Biochemist: A phenylalanine on a helix stands out at this site on our target, a pectinesterase inhibitor domain-containing protein from Jatropha curcas.

The target sequence: MSSKFFYFALFLAMISTSHQASEFVTQSCAKTLFKDLCTTALESSSPTDLEGLTKDALNVLSTNGTERVKLSSELQETASDPNVKEVLVECSKAYEGVTKKLKDSAAAFDSKAYGDLTKWVTAAMTGSQKCSEAFKAKPDITSPLAAANTEYNKLCNIVFAFFNILAKS

The starting minibinder: MEKIKKYIKQIRKKLKKEKKIKKKYKKLLKKVEKAANSGNLQDLEEYLNYFYFSIHKLIFTPFEMENLVKKIFKEIEKEKKKQ

Here is the predicted structure of the unmutated complex.
């Protein structure tokens, strides 16, 4: 009875993780400025420690960056305003360069190179901010990337918050 | 919006006490203040996040300033629900 219940409980825990974040994820996200986004973005994560969760967060950020490149490319094909199209091209370049480095950083996260990891997340945040500023510098343009950039910037902040906690431990 | 402007004013007062804060961080806070004054919640959220990220990256933000930023983000969410 007890061994069958033990395996059944393990099975249920693995199935149910797709519907809500674990207590560890929820508690870790509560230490960030964007608890709800953090919890939602990492709800499928099943880490054993904060290093694992941070690696998962880096992968989420990288995937989000890839989605930004795809969205920007689709918008470039349908943009009627050449000023909007020009900024979209620059935004795509900014996201592409950083997305590859974030992917490489996630793959190399088990190394002791936290300085390099912080550098690439900082580059991601800076590139996204430059994209937003480029739209604001054009009169009478509403950025079609504004909501997407806001989410990306919050994810950058979440990853950085986890780095800071890890650096202190 | 009035609570948000009040908290931003408190952040500015605390930054004036920091003798070695670089001029660029004061410029970023001015962008946050301008967005709050215009009621542009999207710009407010964007600039506040970038301001906090920029200061926190370079030096540890004092506990008081972090709490003020958290309060502003809570008020931003309340303002979004009014829209």
């Amino acid at each position: 009875m007890s061994s069958k219940f033990f395996y059944f409980a393990l099975f249920l825990a693995m199935i149910s993780t797709s519907h809500q974040a674990s207590e560890f994820v929820t508690q870790s996200c509560a230490k960030t400025l964007f608890k709800d986004l953090c919890t939602t973005a990492l709800e499928s994560s099943s880490p054993t420690d904060l290093e694992g969760l941070t690696k998962d967060a880096l992968n989420v950020l990288s995937t989000n960056g890839t989605e930004r490149v795809k969205l920007s490319s689709e918008l470039q094909e349908t943009a009627s305003d050449p000023n909007v199209k020009e900024v979209l091209v620059e935004c795509s370049k900014a996201y592409e360069g950083v997305t590859k480095k974030l992917k490489d950083s996630a793959a190399a996260f088990d190394s002791k190179a936290y300085g390099d990891l912080t550098k690439w997340v900082t580059a991601a945040m800076t590139g996204s901010q430059k994209c937003s500023e480029a739209f604001k510098a054009k009169p009478d343009i509403t950025s079609p990337l504004a909501a997407a950039n806001t989410e990306y910037n919050k994810l950058c902040n979440i990853v950085f918050a986890f780095f800071n906690i890890l650096a202190k431990s | 919006m009035e609570k948000i402007k009040k908290y931003i004013k408190q952040i500015r007062k605390k930054l004036k006490k920091e003798k070695k804060i670089k001029k660029k961080y004061k410029k970023l806070l001015k962008k946050v203040e301008k967005a709050a004054n215009s009621g542009n919640l999207q710009d407010l959220e964007e600039y506040l996040n970038y301001f906090y990220f920029s200061i926190h990256k370079l030096i540890f933000t004092p506990f008081e300033m972090e709490n003020l930023v958290k309060k502003i983000f809570k008020e931003i969410e309340k303002e979004k629900k009014k829209q």

Structural biologist: That is target F160, which faces the binder's third helix. Every structure and binding effect we discuss is predicted rather than measured. Changes are always in the binder, and residues numbered above 100 belong to the target.

Biochemist: What does Y50→L do?

Structural biologist: Y50, in helix 3, rests against M125 and Q129. The mutant comes out behind the start in the prediction. It has no reliable placement on the target, so I can only suspect that leucine fills the space less well.

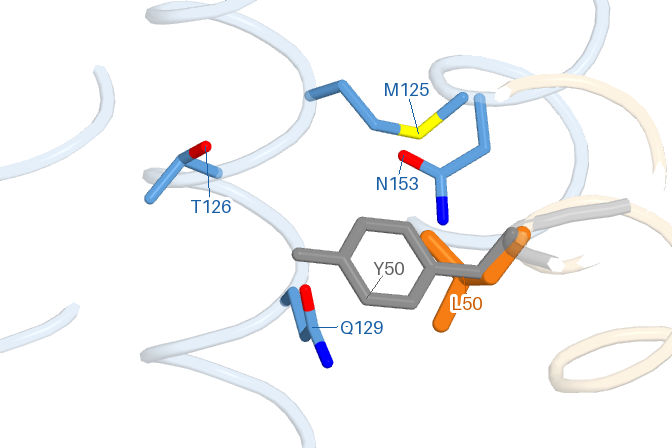
Y50→L near target M125 and Q129, with the old side chain gray, the new one orange and target residues blue. The close-ups each come from a single predicted structure, whose polar contacts are dashed; the text follows the consensus of the predictions, so the two can differ.

Biochemist: And A35→S/E45→D/Y52→F?

Structural biologist: A35, in helix 2, has no steady contact. In helix 3, E45 forms a salt bridge with K154 and Y52 touches target L33. The modelled interaction gets stronger, making this the running best. D45 and F52 keep those partners, while S35 stays unengaged. Binder E77 gains a bridge to K154, E46 shifts its hydrogen bond from Q129 to S132, and binder K31 loses its bridge to E133. Better charge pairing may help, but no single change can be credited.

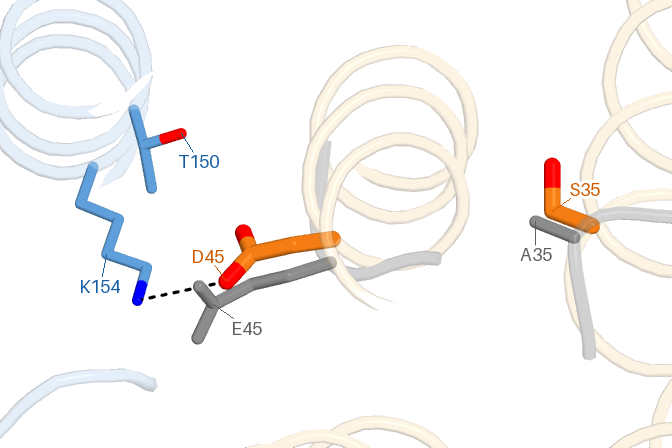
E45→D and A35→S, with target T150 and K154.

Biochemist: How about Q42→M/N49→T/F60→D?

Structural biologist: Q42 hydrogen-bonds to T150 and the A146 backbone, N49 bonds to N157, and F60, in a loop, lies against K168. This mutant falls far behind the running best in the prediction, without a dependable pose. Lost hydrogen bonds or lost ring packing could be responsible.

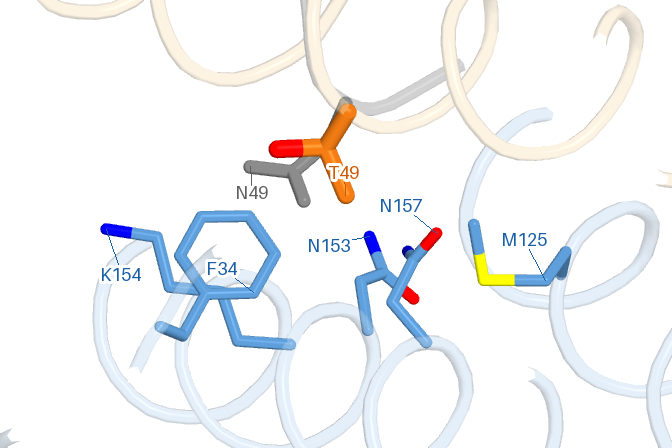
N49→T near target F34, N153 and N157.

Biochemist: What happens with Y47→K?

Structural biologist: Y47, in helix 3, leans on E133 and hydrogen-bonds to it and K136. The modelled interaction gets much weaker, and the pose is uncertain. Lysine could pair with E133, but it lacks the ring and may be repelled by K136.

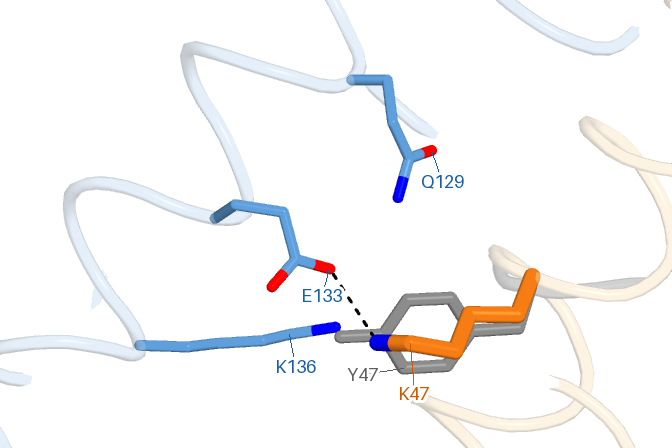
Y47→K beside target Q129, E133 and K136.

Biochemist: What about Y50→L on the present running best?

Structural biologist: Y50 still meets M125 and Q129, and the mutant comes out behind in the prediction. Leucine reaches both residues too, which suggests that the broad aromatic side chain fits them better.

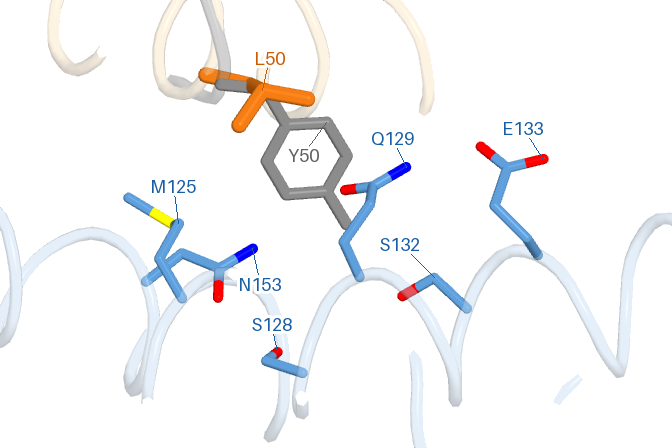
Y50→L among target M125, S128 and Q129.

Biochemist: And K19→P?

Structural biologist: K19 sits in a loop with no steady target contact. The prediction puts this mutant ahead, and it becomes the running best. Proline makes no steady contact either. Elsewhere, binder K31 regains E133, while F52 loses target L33 and K57 loses F160. Proline may stiffen the loop, but the contacts don't explain the gain.

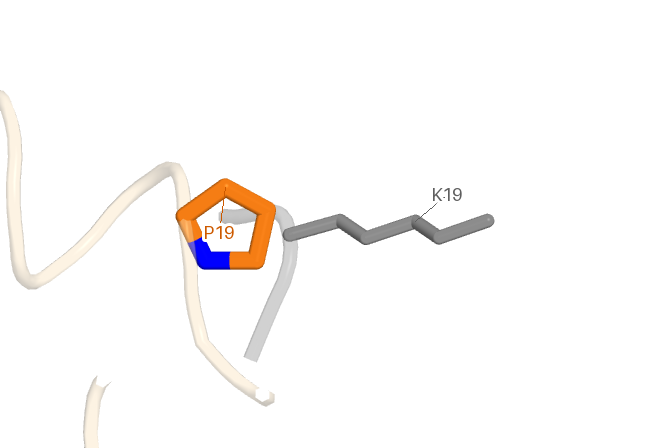
K19→P, with the old binder laid onto the new pose and no target residue close enough to draw.

Biochemist: How does K31→R/Y50→L/K57→E/F73→V fare?

Structural biologist: Binder K31 pairs with E133, Y50 covers M125 and Q129, K57 has no steady partner, and F73, in helix 4, touches target F34. The modelled interaction gets far weaker, with no trustworthy placement. Removing both rings is a plausible cause, though the other changes may contribute.

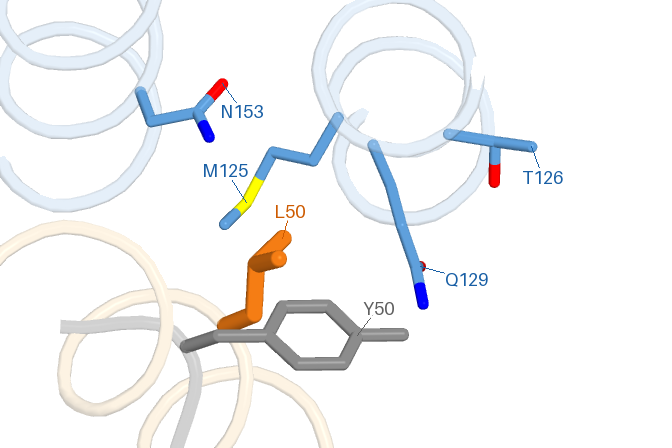
Y50→L with target M125, T126 and Q129.

Biochemist: And Y50→L/F73→D/E77→D?

Structural biologist: Y50 and F73 have those same partners, and E77, in helix 4, bridges to K154. The mutant lands far behind in the prediction. L50 keeps its neighbors, and D73 touches target F34 and pairs with K154, but D77 loses its contact. A carboxylate probably suits target F34 poorly, and the shorter acid at 77 may not reach.

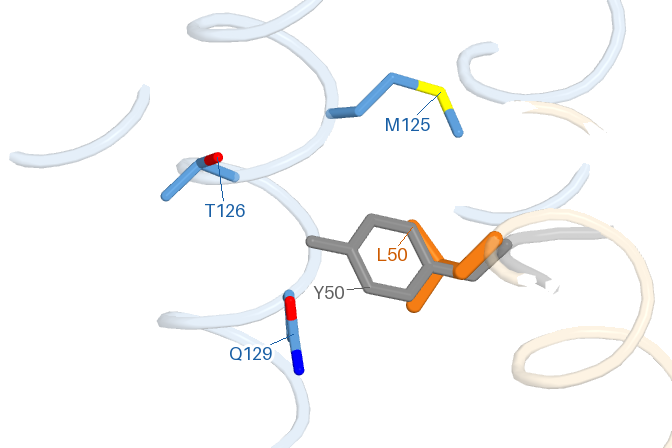
Y50→L facing target M125, T126 and Q129.

Biochemist: What of K24→E/N49→S/H56→N/E66→H?

Structural biologist: K24, in helix 2, has no steady contact. N49 touches target F34 and bonds to N157 and the N153 backbone, H56 rests on F160, and E66, in helix 4, grazes target A30. This mutant comes out ahead in the prediction and is the new running best. E24 stays unengaged, the S49 backbone bonds to N157, N56 bonds to N164 through side chain and backbone, and H66 meets target L33. Binder F52 also regains that leucine, and K57 settles against T118 and T122. The added packing and bonds to N164 may explain the gain, though no change is isolated.

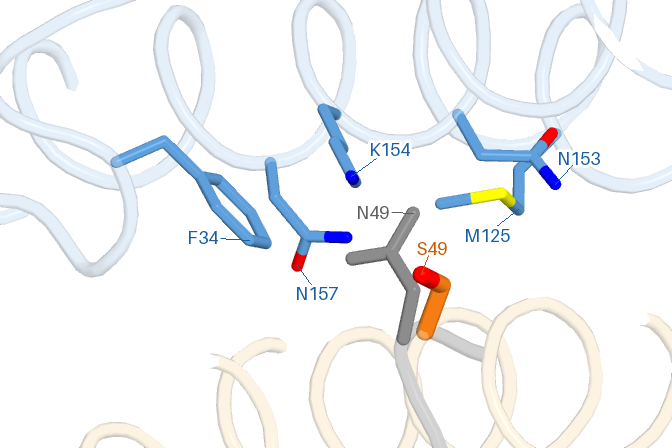
N49→S near target F34, N153 and N157.

Biochemist: With those carried forward, what does Y50→L do?

Structural biologist: Y50 again lies against M125 and Q129. The modelled interaction gets weaker, although leucine keeps both contacts. The preference for tyrosine thus holds across backgrounds, perhaps reflecting its larger, flatter surface.

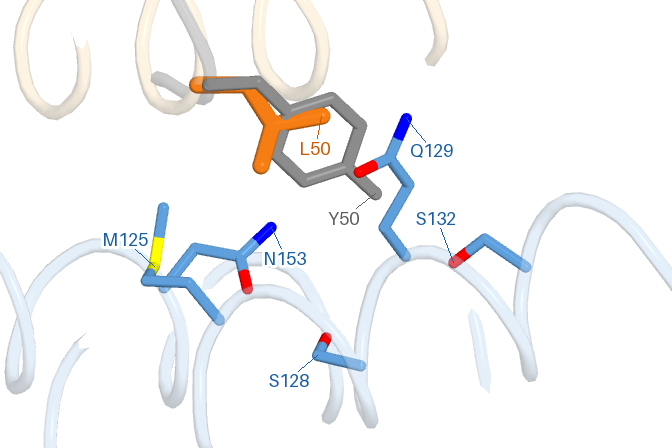
Y50→L beside target M125, Q129 and S132.

Biochemist: How about K31→D/E46→Q/Y47→D/F52→L?

Structural biologist: Binder K31 and Y47 engage E133, E46 bonds to S132 and pairs with K136, and F52 touches target L33. The prediction leaves this mutant far behind. Q46 bonds to S128, Q129 and N153, D47 engages Q129 and K136, and L52 reaches target L33, F34 and N157. However, D31 puts a negative charge near E133, and D43 loses its bridge to K136. Those costs and the lost rings may outweigh the new contacts.

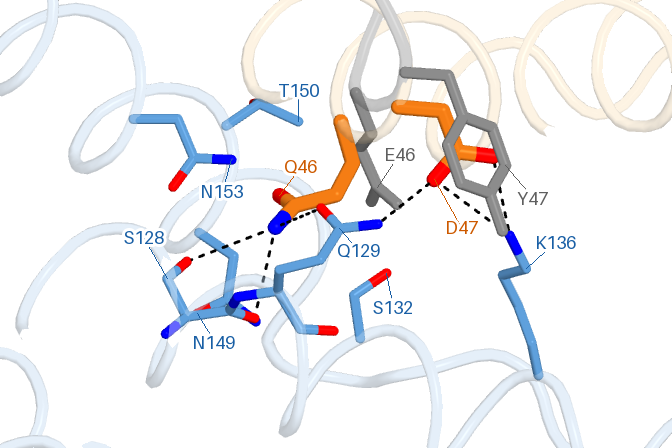
E46→Q and Y47→D among target S128, Q129, S132, K136 and N153.

Biochemist: And D45→L/F52→M/F53→G/E77→R?

Structural biologist: D45 and E77 pair with K154, F52 meets target L33, and F53, in helix 3, nestles among V121, T122, M125, N157 and F160. The modelled interaction gets much weaker, and no clear pose emerges. Glycine presumably leaves that largely nonpolar patch bare, while K154 is deprived of its acidic partners.

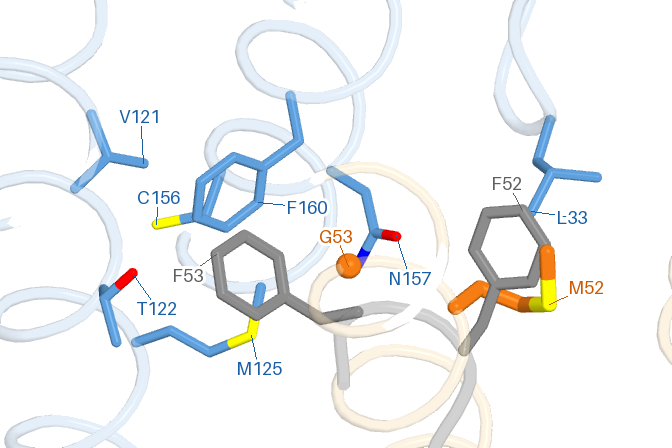
F53→G and F52→M with target L33, V121, M125 and F160.

Biochemist: What does Q42→M/D43→E/F53→M/F73→Y give?

Structural biologist: Q42 bonds to A146 and T150, D43 pairs with K136, F53 fills its patch, and F73 covers target L33 and F34. The mutant comes out far behind in the prediction. M42 only brushes T150, E43 touches K136 without a salt bridge, M53 adds C156 but misses V121 and T122, and Y73 keeps only target F34. E77 also loses K154, so several losses probably add up.

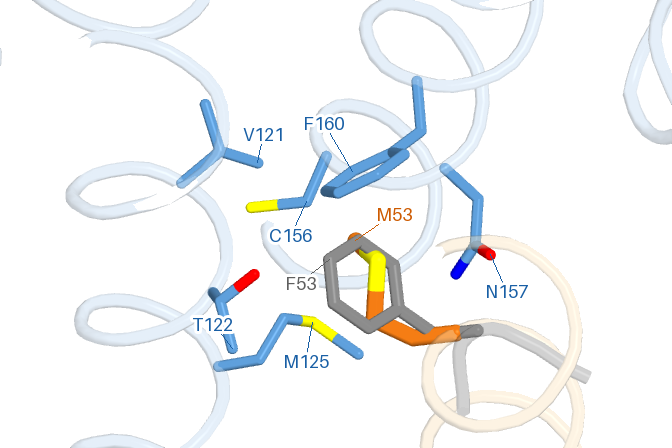
F53→M amid target M125, C156, N157 and F160.

Biochemist: And D43→V/N56→S/K57→D/V69→I?

Structural biologist: D43 bridges to K136, N56 bonds to N164, K57 lies along T118, T122 and F160, and V69 touches target L33. Here the modelled interaction gets far weaker. V43 touches K136 but cannot pair with its charge, S56 and I69 make only glancing contact, and D57 has no steady partner. The shorter side chains at 56 and 57 may lack the reach.

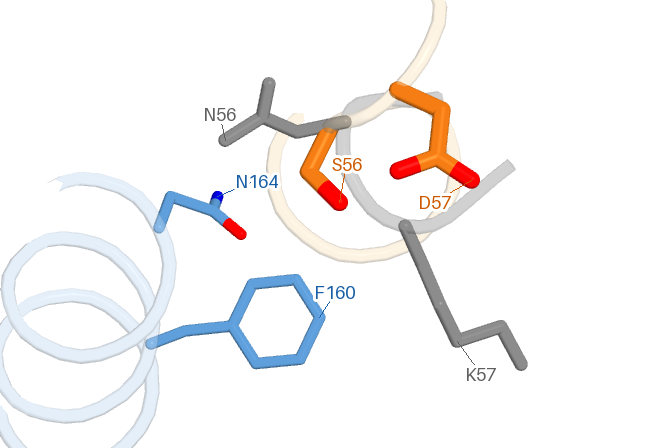
K57→D and N56→S near target F160 and N164, with the old binder laid onto the new pose.

Biochemist: What about D43→E/Y47→N/F53→Y/F60→W?

Structural biologist: D43 engages K136, Y47 meets E133, F53 sits by M125 and F160, and F60 rests on K168. In the prediction this mutant trails far behind, with no convincing pose. A hydroxyl at 53 might fit poorly, or losing the Y47 ring might dominate.

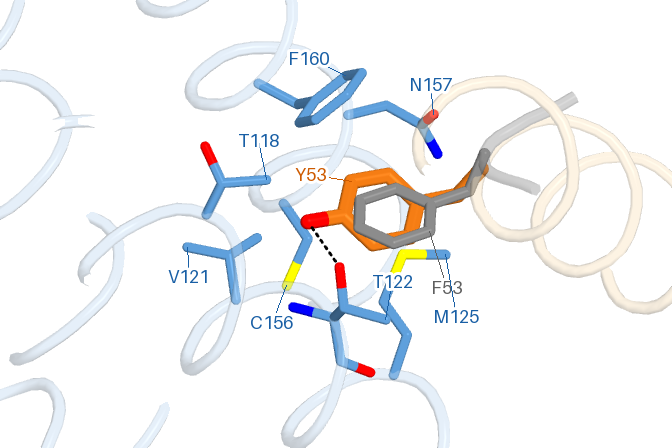
F53→Y among target V121, T122, M125 and F160.

Biochemist: How does H66→I/K70→R/F73→S do?

Structural biologist: All these helix 4 residues touch target L33, and F73 also meets target F34. The modelled interaction gets weaker. I66 keeps its contact and R70 bonds to the backbone of target A30 and T32, but S73 only skims target F34. E46 also loses its bridge to K136. The new bonds apparently cannot offset such losses.

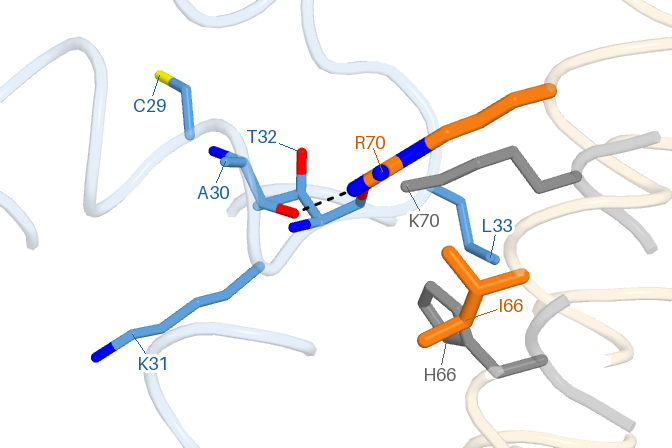
K70→R and H66→I beside target A30, T32 and L33.

Biochemist: And K31→Y/S49→A/F53→M/E77→K?

Structural biologist: Binder K31 pairs with E133, the S49 backbone bonds to N157, F53 occupies its patch, and E77 pairs with K154. The prediction places this mutant far behind, and its pose is unresolved. Lysine at 77 may repel K154, compounding the removal of salt bridges and the F53 ring.

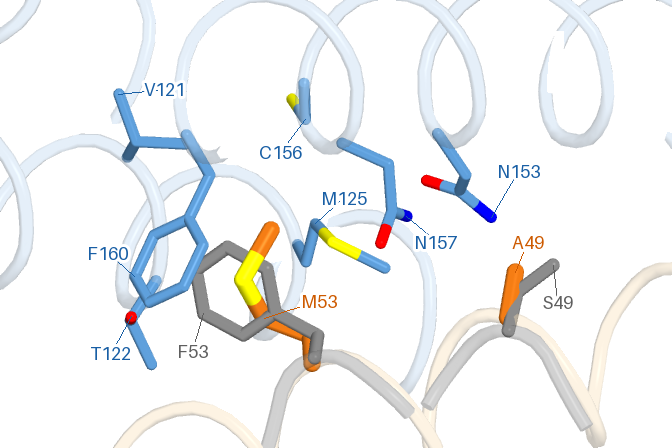
F53→M and S49→A with target M125, N153, N157 and F160.

Biochemist: What does K27→R do?

Structural biologist: K27, in helix 2, has no steady target contact. The modelled interaction is essentially unchanged, so the running best stays. Arginine just grazes Q129 and E133, probably too lightly to matter.

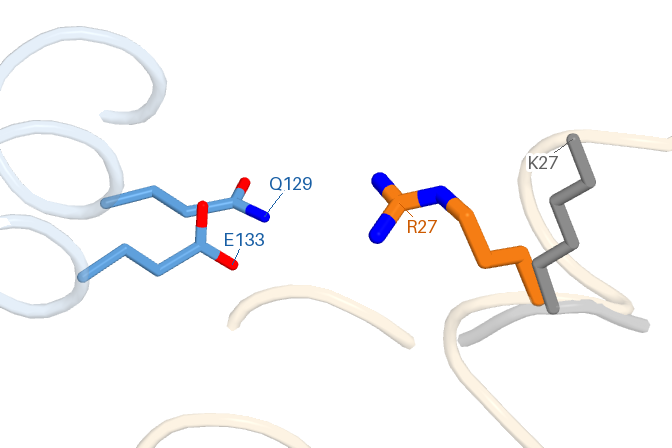
K27→R near target Q129 and E133.

Biochemist: Which design is best overall?

Structural biologist: The one carrying K19→P/K24→E/A35→S/E45→D/N49→S/Y52→F/H56→N/E66→H. It comes out far ahead of the start in the prediction, with a confidently modelled interface.

Its sequence: MEKIKKYIKQIRKKLKKEPKIKKEYKKLLKKVEKSANSGNLQDLDEYLSYFFFSINKLIFTPFEMHNLVKKIFKEIEKEKKKQ

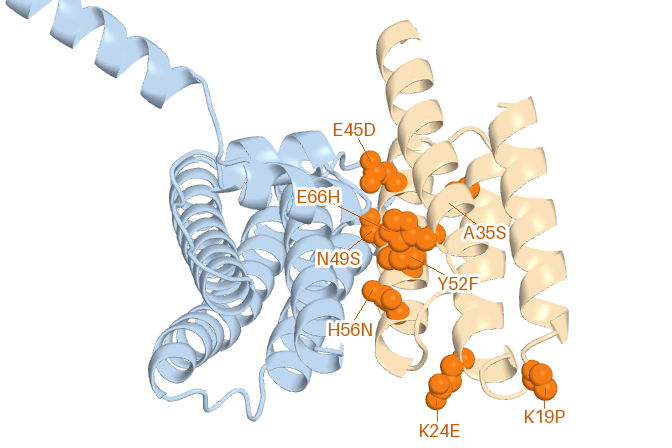
The final complex, with the target pale blue, the binder pale orange and side chains that differ from the start as orange spheres.

Biochemist: So what does this target want from a binder?

Structural biologist: The predictions favor an interface carried by helix 3, with aromatic side chains at its center: Y47 against E133, Y50 over M125 and Q129, and F53 in the patch by F160. Single changes support the tyrosines, whereas the case for F53 rests on combined changes.

Around them, the favored design matches charges, with D43 and E46 facing K136, D45 and E77 facing K154, and binder K31 facing E133. Q42 and N56 supply amides for hydrogen bonds, and K57 offers a long side chain to T118 and T122. F52 and the helix 4 residues H66, V69, K70 and F73 cover the target loop around L33 and F34. Away from the interface, proline is favored at 19.

The predictions argue against lysine at 47 and leucine at 50 and, less directly, against replacing the rings at 53 and 73 or putting like charges opposite E133 and K154.